Binder substitutions against an Abi-like protein

The target is an Abi-like protein from Micromonosporaceae.

Target sequence: MSDTDWYESWLGRERFAKFVHAARGDRARAIALVDWDREVGGEIMKGLGEWELAMRNSYDAVITDWWTGTDHWLRDPTSPVLATIMRDGRDLNFHNKKNIGKAISRLKEKATPANIVANLSLDFWRYLTAASREKSLWVPALHKAFPRGTPRFAADQQIDGLYRLRNRIAHREPIFHMPVAALVEDLLGSCERIRPELGRAIKERDPFRDLWEQYPLN

Starting minibinder: SAKVERDLAFAARLGRFLFKVMLESDDGSGADGEPPSISLSEFLAAVSEAASEATEENEEKVQKKFLKKMRKENSYAPIGELISLALLKLRKQL

Computed backbone of the complex, before any changes:
């Protein structure tokens, strides 16, 4: 038996009302839209997870290849993510030192470079392409994680968009009103630039084709 | 085919630009908007016109002009759906 009246209580009145409004008052279609939003968000989150792994490992590889310090670039206090860099009275790396330190502390004797990389959240990786790190990180190393000739600004914008998309879905915010097909193309494009094999694998799987056909407000 | 490829590429870039705009103006411009009164066919014609005007130098200006024209009562929500439908239809034409 379908019990469609419980969606409003489950989601809260204000959140459910957004779906009802989009469905022009049709509660059955609003419920279908809630389900569709969850399904497409789930597929996007799967792809973003694959994307994050590719990004983390590619970034680590190109930075490690460049780095000549005694320890790994995530351990060496002179590295561009651990050194004190004062800008406008603030240390650019204040949060990086704190978060990297916590990761090492949790891992103890298992704090290998690979394990540290795996224990740093997307928040850390997102900002490595920022303008404030252009001289210290992009120019010497990080640009090599991207196709030759990629402007830092273009890479940063794409990473930021996917980062914000991930946060929105993680916070359970609706995405049905957004240009979802374009965002999926952007995710695939970023995967292809960082790891072409991954981009091709996701395209071959084609996980969004049936979901778009099922969009309830057509 | 060259026209379809141009229009498809522009629509994809427009979608990415719209997402950025929606996040920057997150305080009420999202899912609360009225459904669009424009048909997908009319929307595709508008996309094609904007794509023909776009160059590397003026792209953001063309995108802003397009979104301002299509925005109704301070809402972008219907445009996101239309961009997705436009992309799907254009892709089928290839």
């Amino acid at each position: 038996m379908s019990d469609t009246d419980w969606y409003e209580s489950w989601l809260g009145r204000e959140r459910f009302a957004k779906f009802v409004h989009a469905a022009r008052g049709d509660r059955a279609r609003a419920i279908a839209l809630v389900d569709w939003d969850r399904e497409v968000g789930g597929e996007i989150m799967k792809g973003l997870g694959e994307w994050e792994l590719a990004m983390r490992n590619s970034y680590d590889a190109v930075i490690t290849d460049w780095w000549t310090g005694t320890d790994h670039w995530l351990r060496d206090p002179t590295s561009p993510v651990l050194a004190t860099i004062m800008r406008d009275g603030r240390d650019l790396n204040f949060h990086n030192k704190k978060n990297i330190g916590k990761a090492i502390s949790r891992l103890k004797e298992k704090a290998t470079p690979a394990n540290i990389v795996a224990n740093l959240s997307l928040d850390f990786w997102r900002y490595l392409t920022a303008a404030s790190r252009e001289k210290s990180l992009w120019v010497p190393a990080l640009h090599k994680a991207f196709p030759r000739g990629t402007p830092r600004f273009a890479a940063d914008q794409q990473i930021d968009g996917l980062y914000r998309l991930r946060n929105r879905i993680a916070h359970r915010e609706p995405i049905f009103h957004m240009p979802v097909a374009a965002l999926v193309e952007d995710l695939l494009g970023s995967c292809e630039r960082i790891r072409p094999e991954l981009g091709r694998a996701i395209k071959e799987r084609d996980p969004f084709r049936d979901l778009w056909e099922q969009y309830p407000l057509n | 085919s060259a026209k379809v490829e141009r229009d498809l590429a522009f629509a994809a870039r427009l979608g990415r630009f719209l997402f950025k705009v929606m996040l920057e103006s997150d305080d009420g411009s999202g899912a609360d908007g009225e459904p669009p009164s424009i048909s997908l066919s009319e929307f595709l014609a508008a996309v094609s016109e904007a794509a023909s005007e776009a160059t590397e130098e003026n792209e953001e200006k063309v995108q802003k002009k397009f979104l301002k024209k299509m925005r109704k009562e301070n809402s972008y929500a219907p445009i996101g759906e239309l961009i997705s439908l436009a992309l799907l239809k254009l892709r089928k034409q290839l």

All structures and binding outcomes here are computed predictions, not laboratory measurements.

Round 1. Problem: What does the binder substitution M22S do to predicted affinity? Solution: Reduces it. Met22, in the binder's first helix, rests against target Met178, whereas serine makes no lasting contact. It is probably too short and polar to cover that hydrophobic side chain.

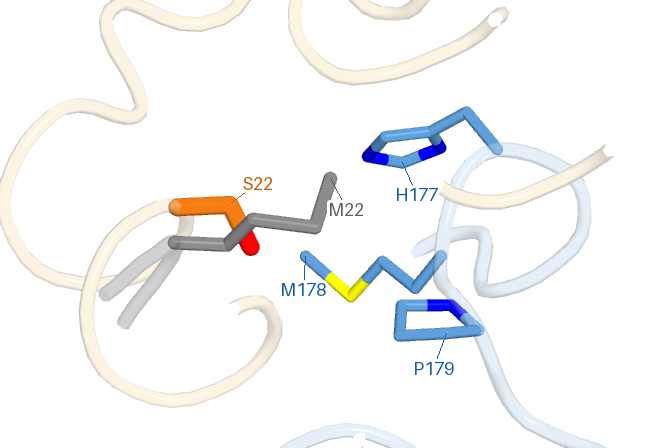
M22S near target His177, Met178 and Pro179, with the old side chain gray, the new one orange and target residues blue. The close-ups each come from a single predicted structure, whose polar contacts are dashed; the text counts only contacts that most of the models share.

Round 2. Problem: For predicted binding, is L88K an upgrade or a downgrade? Solution: A large downgrade. Leu88, in the binder's fourth helix, lies against target Trp212. With lysine, the binder cannot be placed reliably, suggesting that this aromatic surface prefers an uncharged, hydrophobic partner.

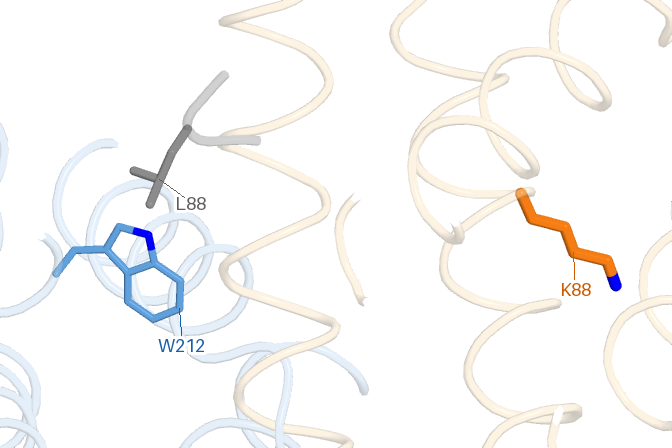
L88K overlaid on the earlier pose, beside target Trp212.

Round 3. Problem: Is D26I harmful or helpful to the modelled complex? Solution: Very harmful. Binder loop residue Asp26 forms a salt bridge with target Arg168. Isoleucine cannot pair with that charge, which may explain why no dependable binding arrangement emerges.

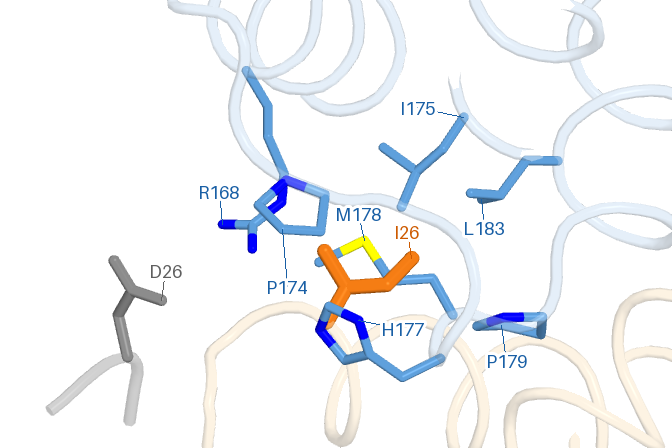
D26I overlaid on the earlier pose, with target residues including Arg168, His177 and Met178.

Round 4. Problem: Up, down or flat: how does A31D affect predicted binding? Solution: Down. Binder loop residue Ala31 sits against target His177, but aspartate finds no steady partner. Its charged group may prefer to stay in water.

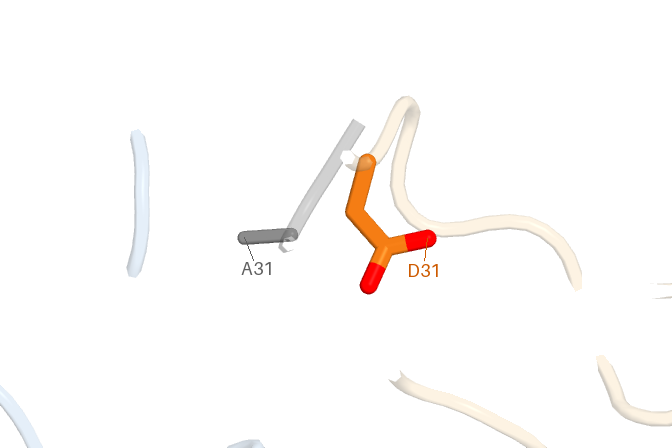
A31D, with the old binder overlaid on the new pose.

Round 5. Problem: What does F19L do to computed affinity? Solution: Reduces it. Phe19, in the binder's first helix, spans target Gly161, Leu165, Met178 and Leu183; leucine reaches only the latter two. Binder Leu23 gains contact with target Met178, and binder Asp32 with target Lys18, but these apparently cannot replace the ring's broad coverage.

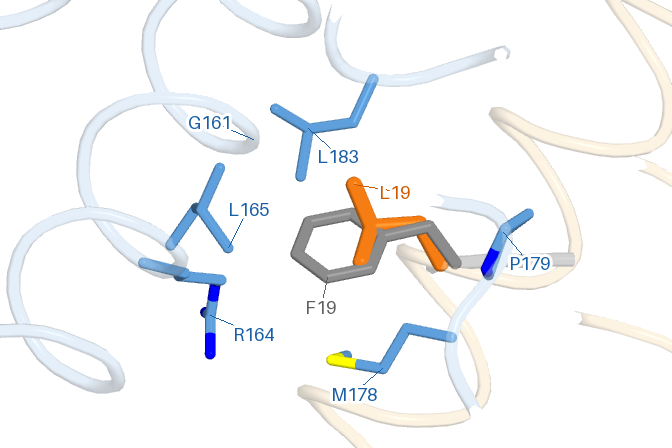
F19L among target residues including Gly161, Leu165, Met178 and Leu183.

Round 6. Problem: Is A12V an upgrade or a downgrade for predicted binding? Solution: A large upgrade. Ala12, in the binder's first helix, only grazes target Ala182, while valine settles against target Glu185. The branched side chain plausibly fills spare room, although binder Arg16 and Phe19 lose packing against target Asp186 and Gly161, respectively. This variant replaces the start as the running best.

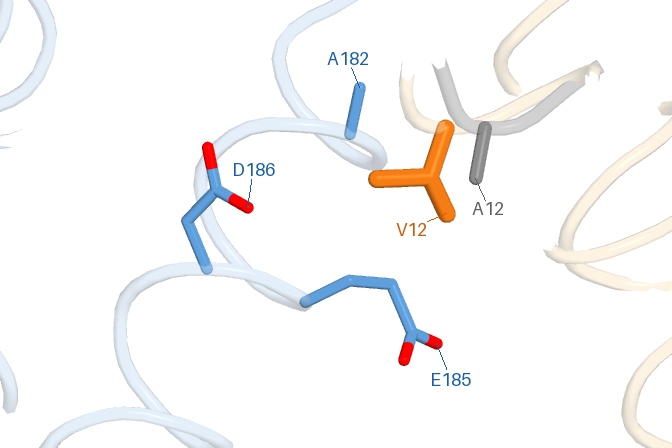
A12V beside target Ala182, Glu185 and Asp186.

Round 7. Problem: Does G33S harm or help the modelled complex? Solution: Neither; it is roughly neutral. In the binder's loop, Gly33 makes a backbone hydrogen bond to target His21. Serine instead makes one to target Arg24 and touches target Ala22, seemingly an even trade. Glycine stays.

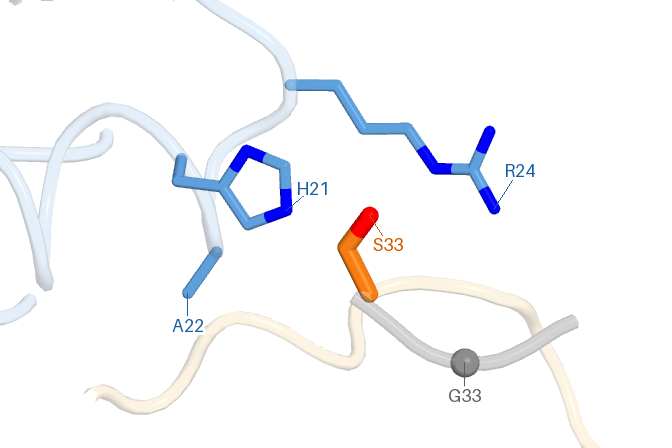
G33S near target His21, Ala22 and Arg24, with the old binder overlaid on the new pose.

Round 8. Problem: With G80A, is predicted binding up, down or flat? Solution: Up. Gly80, in the binder's fourth helix, skims target His177, Met178 and Pro179; alanine fits against the latter two. Its methyl group may both fill a gap and steady the helix. Binder Ile83 loses contact with target Pro179, and binder Lys20 nears the similarly charged target Arg164, yet G80A joins the running best.

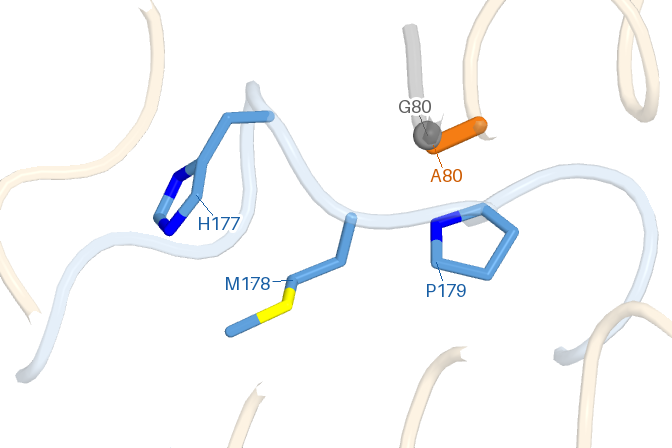
G80A beside target His177, Met178 and Pro179.

Round 9. Problem: What does R16N do to expected affinity? Solution: Reduces it sharply. Arg16, in the binder's first helix, lies along target Gln157 and Gln158 and forms a salt bridge with target Asp186. Asparagine holds none of these, probably for lack of reach and charge. The binder shifts, and its Leu23 and Glu24 lose target Arg168 and Arg164, respectively.

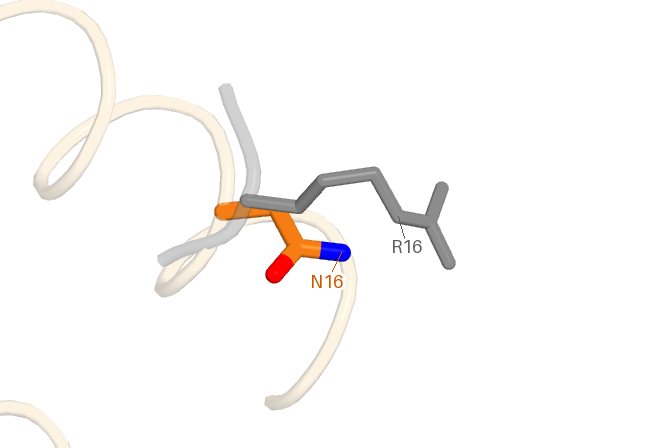
R16N, with the old binder overlaid on the new pose.

Round 10. Problem: Is F19W with A77G a predicted upgrade or downgrade? Solution: A large downgrade. Binder Phe19 now nestles among target Arg164, Leu165, Met178, Pro179 and Leu183, while binder Ala77 brushes target His177. The variant has no trustworthy placement. Tryptophan may be too bulky, or glycine may loosen the fourth helix; their effects cannot be separated.

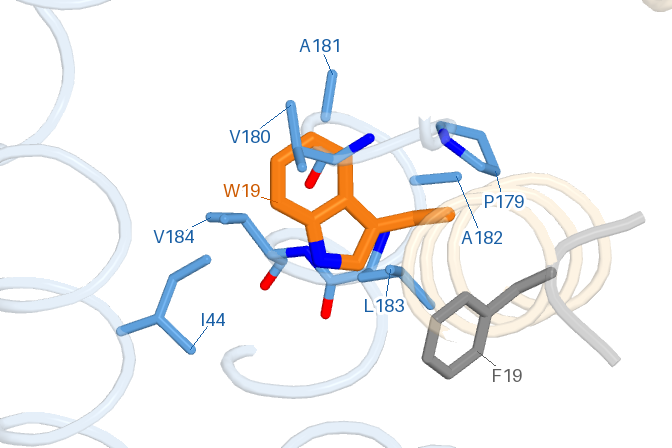
F19W overlaid on the earlier pose, with target residues including Pro179, Ala182 and Leu183.

Round 11. Problem: Are E24D and G33S together harmful or helpful to the modelled complex? Solution: Neither. In the binder's first helix, Asp24 preserves Glu24's salt bridge with target Arg164, suggesting that either acid serves. Binder Ser33 rests on target Arg24 and makes a backbone hydrogen bond to it, while binder Lys20's charge moves away from target Arg164. Neither substitution is kept.

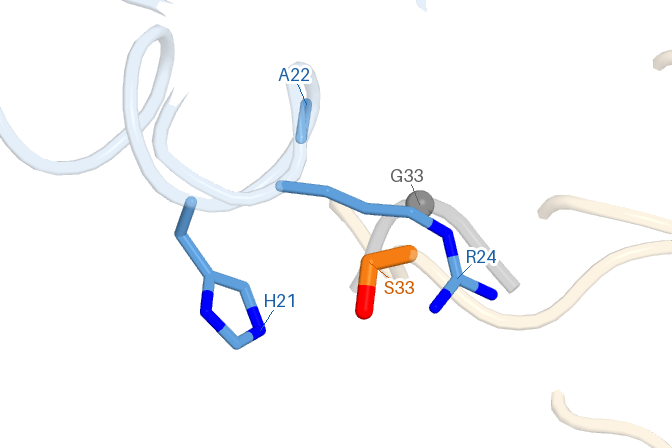
G33S beside target His21, Ala22 and Arg24.

Round 12. Problem: Up, down or flat: how do P78A and L87V together affect computed binding? Solution: Up. Both lie in the binder's fourth helix. Val87 keeps leucine's contacts with target Ala181 and Ala182 and adds Glu185. Position 78 has no steady target contact either way, though alanine could alter the helix. Binder Ile83 regains target Pro179, and binder Ser84 gains a hydrogen bond to target Val180's backbone and contact with Ala181; binder Glu24 loses its salt bridge. Both substitutions enter the running best, with the credit unresolved.

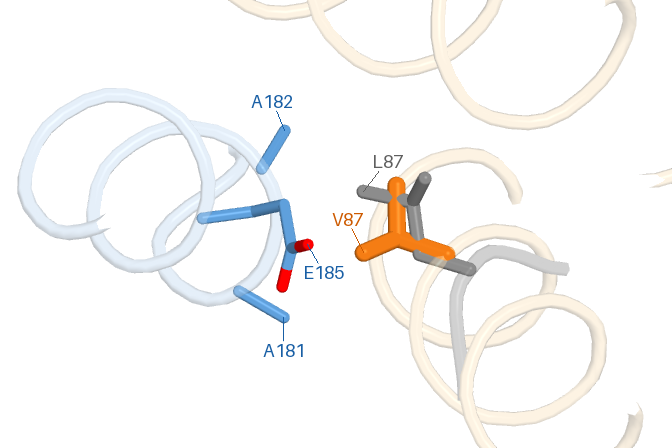
L87V beside target Ala181, Ala182 and Glu185.

Round 13. Problem: What does G33S do to predicted affinity on this running best? Solution: Leaves it about the same. Binder Ser33 replaces glycine's glancing contacts with a backbone hydrogen bond to target Arg24, and binder Ala31 gains one to target His21. Binder Asp32 loses its hold on both, so the loop seems merely to redistribute contacts. Glycine stays.

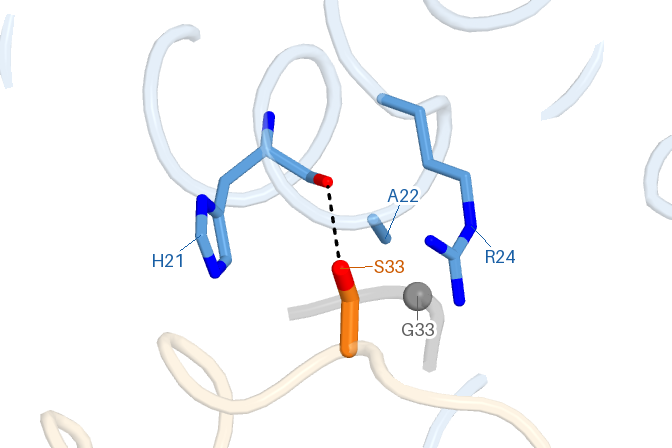
G33S with target His21, Ala22 and Arg24.

Round 14. Problem: Is S29A with E81T an upgrade or a downgrade for modelled binding? Solution: Neither; a sideways move. Binder loop position 29 gives up a faint contact with target Lys18. In the binder's fourth helix, Glu81 grazes target Asn218, whereas threonine leans on target Leu217. Binder Ala31 adds a backbone hydrogen bond with target Ala22, and binder Leu85 meets target Tyr215. The contacts do not explain the lack of gain, and the pair is dropped.

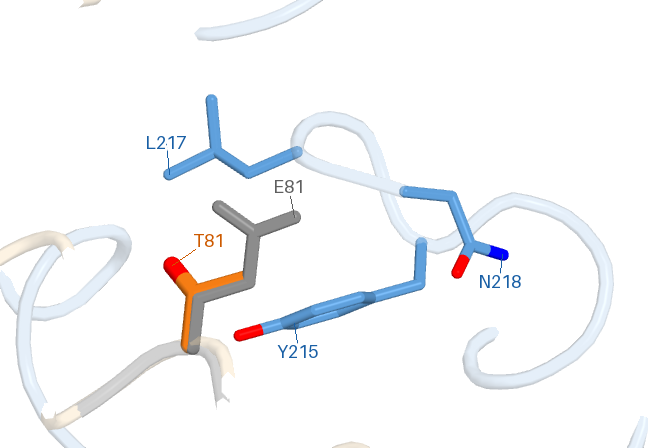
E81T near target Tyr215, Leu217 and Asn218.

Round 15. Problem: Do V12K and E56I together harm or help the predicted complex? Solution: They harm it greatly. Binder Val12 presses against target Glu185 and Asp186, and binder loop residue Glu56 against target Phe153. Neither replacement keeps a stable contact. Lysine may fit poorly despite the nearby acids, but either substitution could be responsible. Binder Lys20 also loses packing against target Arg164.

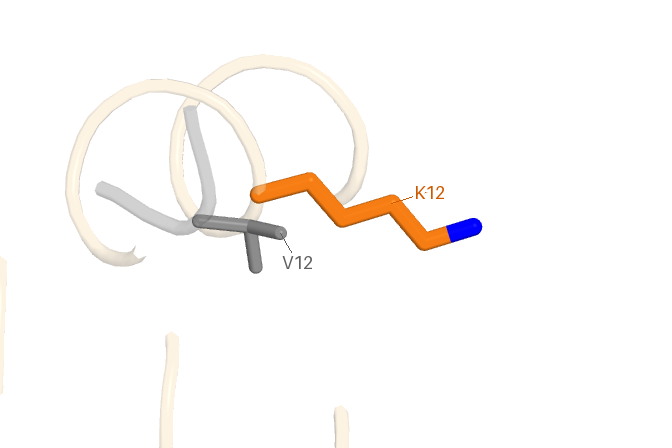
V12K, with the old binder overlaid on the new pose.

Round 16. Problem: With G15L, is expected binding up, down or flat? Solution: Far down. Gly15, in the binder's first helix, lightly touches target Pro179 and Ala182. Leucine contacts both more fully, but the binder shifts, as though wedged aside. Its Val12 loses target Glu185 and Asp186, its Phe19 loses target Pro179, and its Arg16 nears the positive target Arg193. New contacts from binder Arg13 and Met22 apparently cannot compensate.

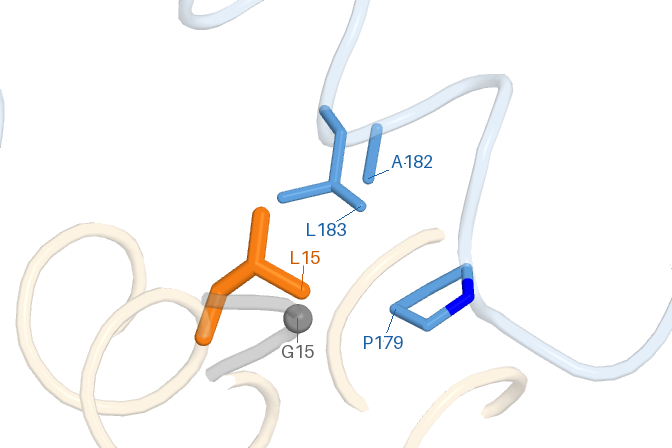
G15L beside target Pro179, Ala182 and Leu183.

Round 17. Problem: What do G15M and M22W together do to predicted affinity? Solution: Reduce it steeply. Binder Gly15 sits close to target Pro179 and Ala182, and binder Met22 covers target His177 and Met178. With both enlarged, the binder's position becomes uncertain. Crowding is plausible, as with G15L, but neither substitution is tested alone.

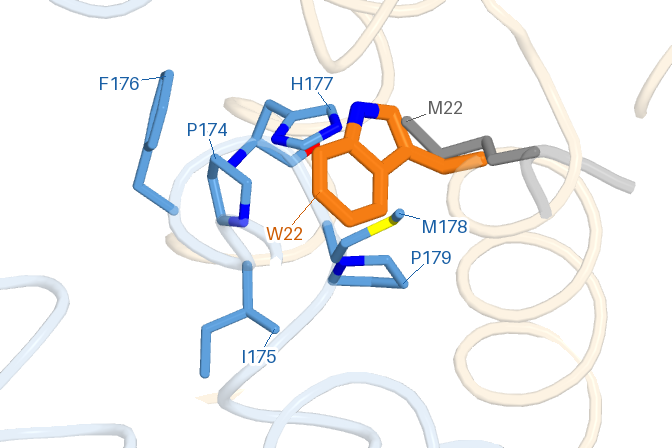
M22W overlaid on the earlier pose, with target residues including Phe176, His177 and Met178.

The overall best design comes from round 12 and carries A12V, P78A, G80A and L87V. It is predicted to bind far better than the start, and its interface is modelled with confidence.

Final sequence: SAKVERDLAFAVRLGRFLFKVMLESDDGSGADGEPPSISLSEFLAAVSEAASEATEENEEKVQKKFLKKMRKENSYAAIAELISLAVLKLRKQL

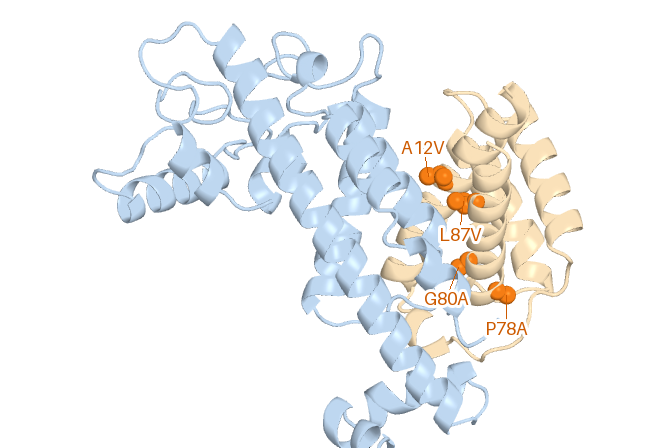
The final complex, with the target pale blue, the binder pale orange and the substituted side chains as orange spheres.

The predictions favor a binder whose first and fourth helices fit closely around the target stretch from His177 to Asp186. In the binder's first helix, they favor compact valine at 12, long, positive arginine at 16 for target Asp186, and hydrophobic Phe19 and Met22 around target Met178. In its fourth, they favor small Ala80 against target Pro179 and hydrophobic Leu88 against target Trp212, with Val87 and Ala78 supported only as a pair. Binder Ser84 hydrogen-bonds to the target backbone and binder Arg91 pairs with target Glu185, though neither is varied.

In the binder's loop, the predictions prefer alanine to aspartate at 31 and aspartate to isoleucine at 26, although Asp26's salt bridge is absent from the final interface. Position 33 accepts glycine or serine. They argue against bulk at binder position 15, smaller side chains at 16, 19 or 22, and lysine at 88. Added contacts alone are no promise of better predicted binding, especially when they displace existing ones.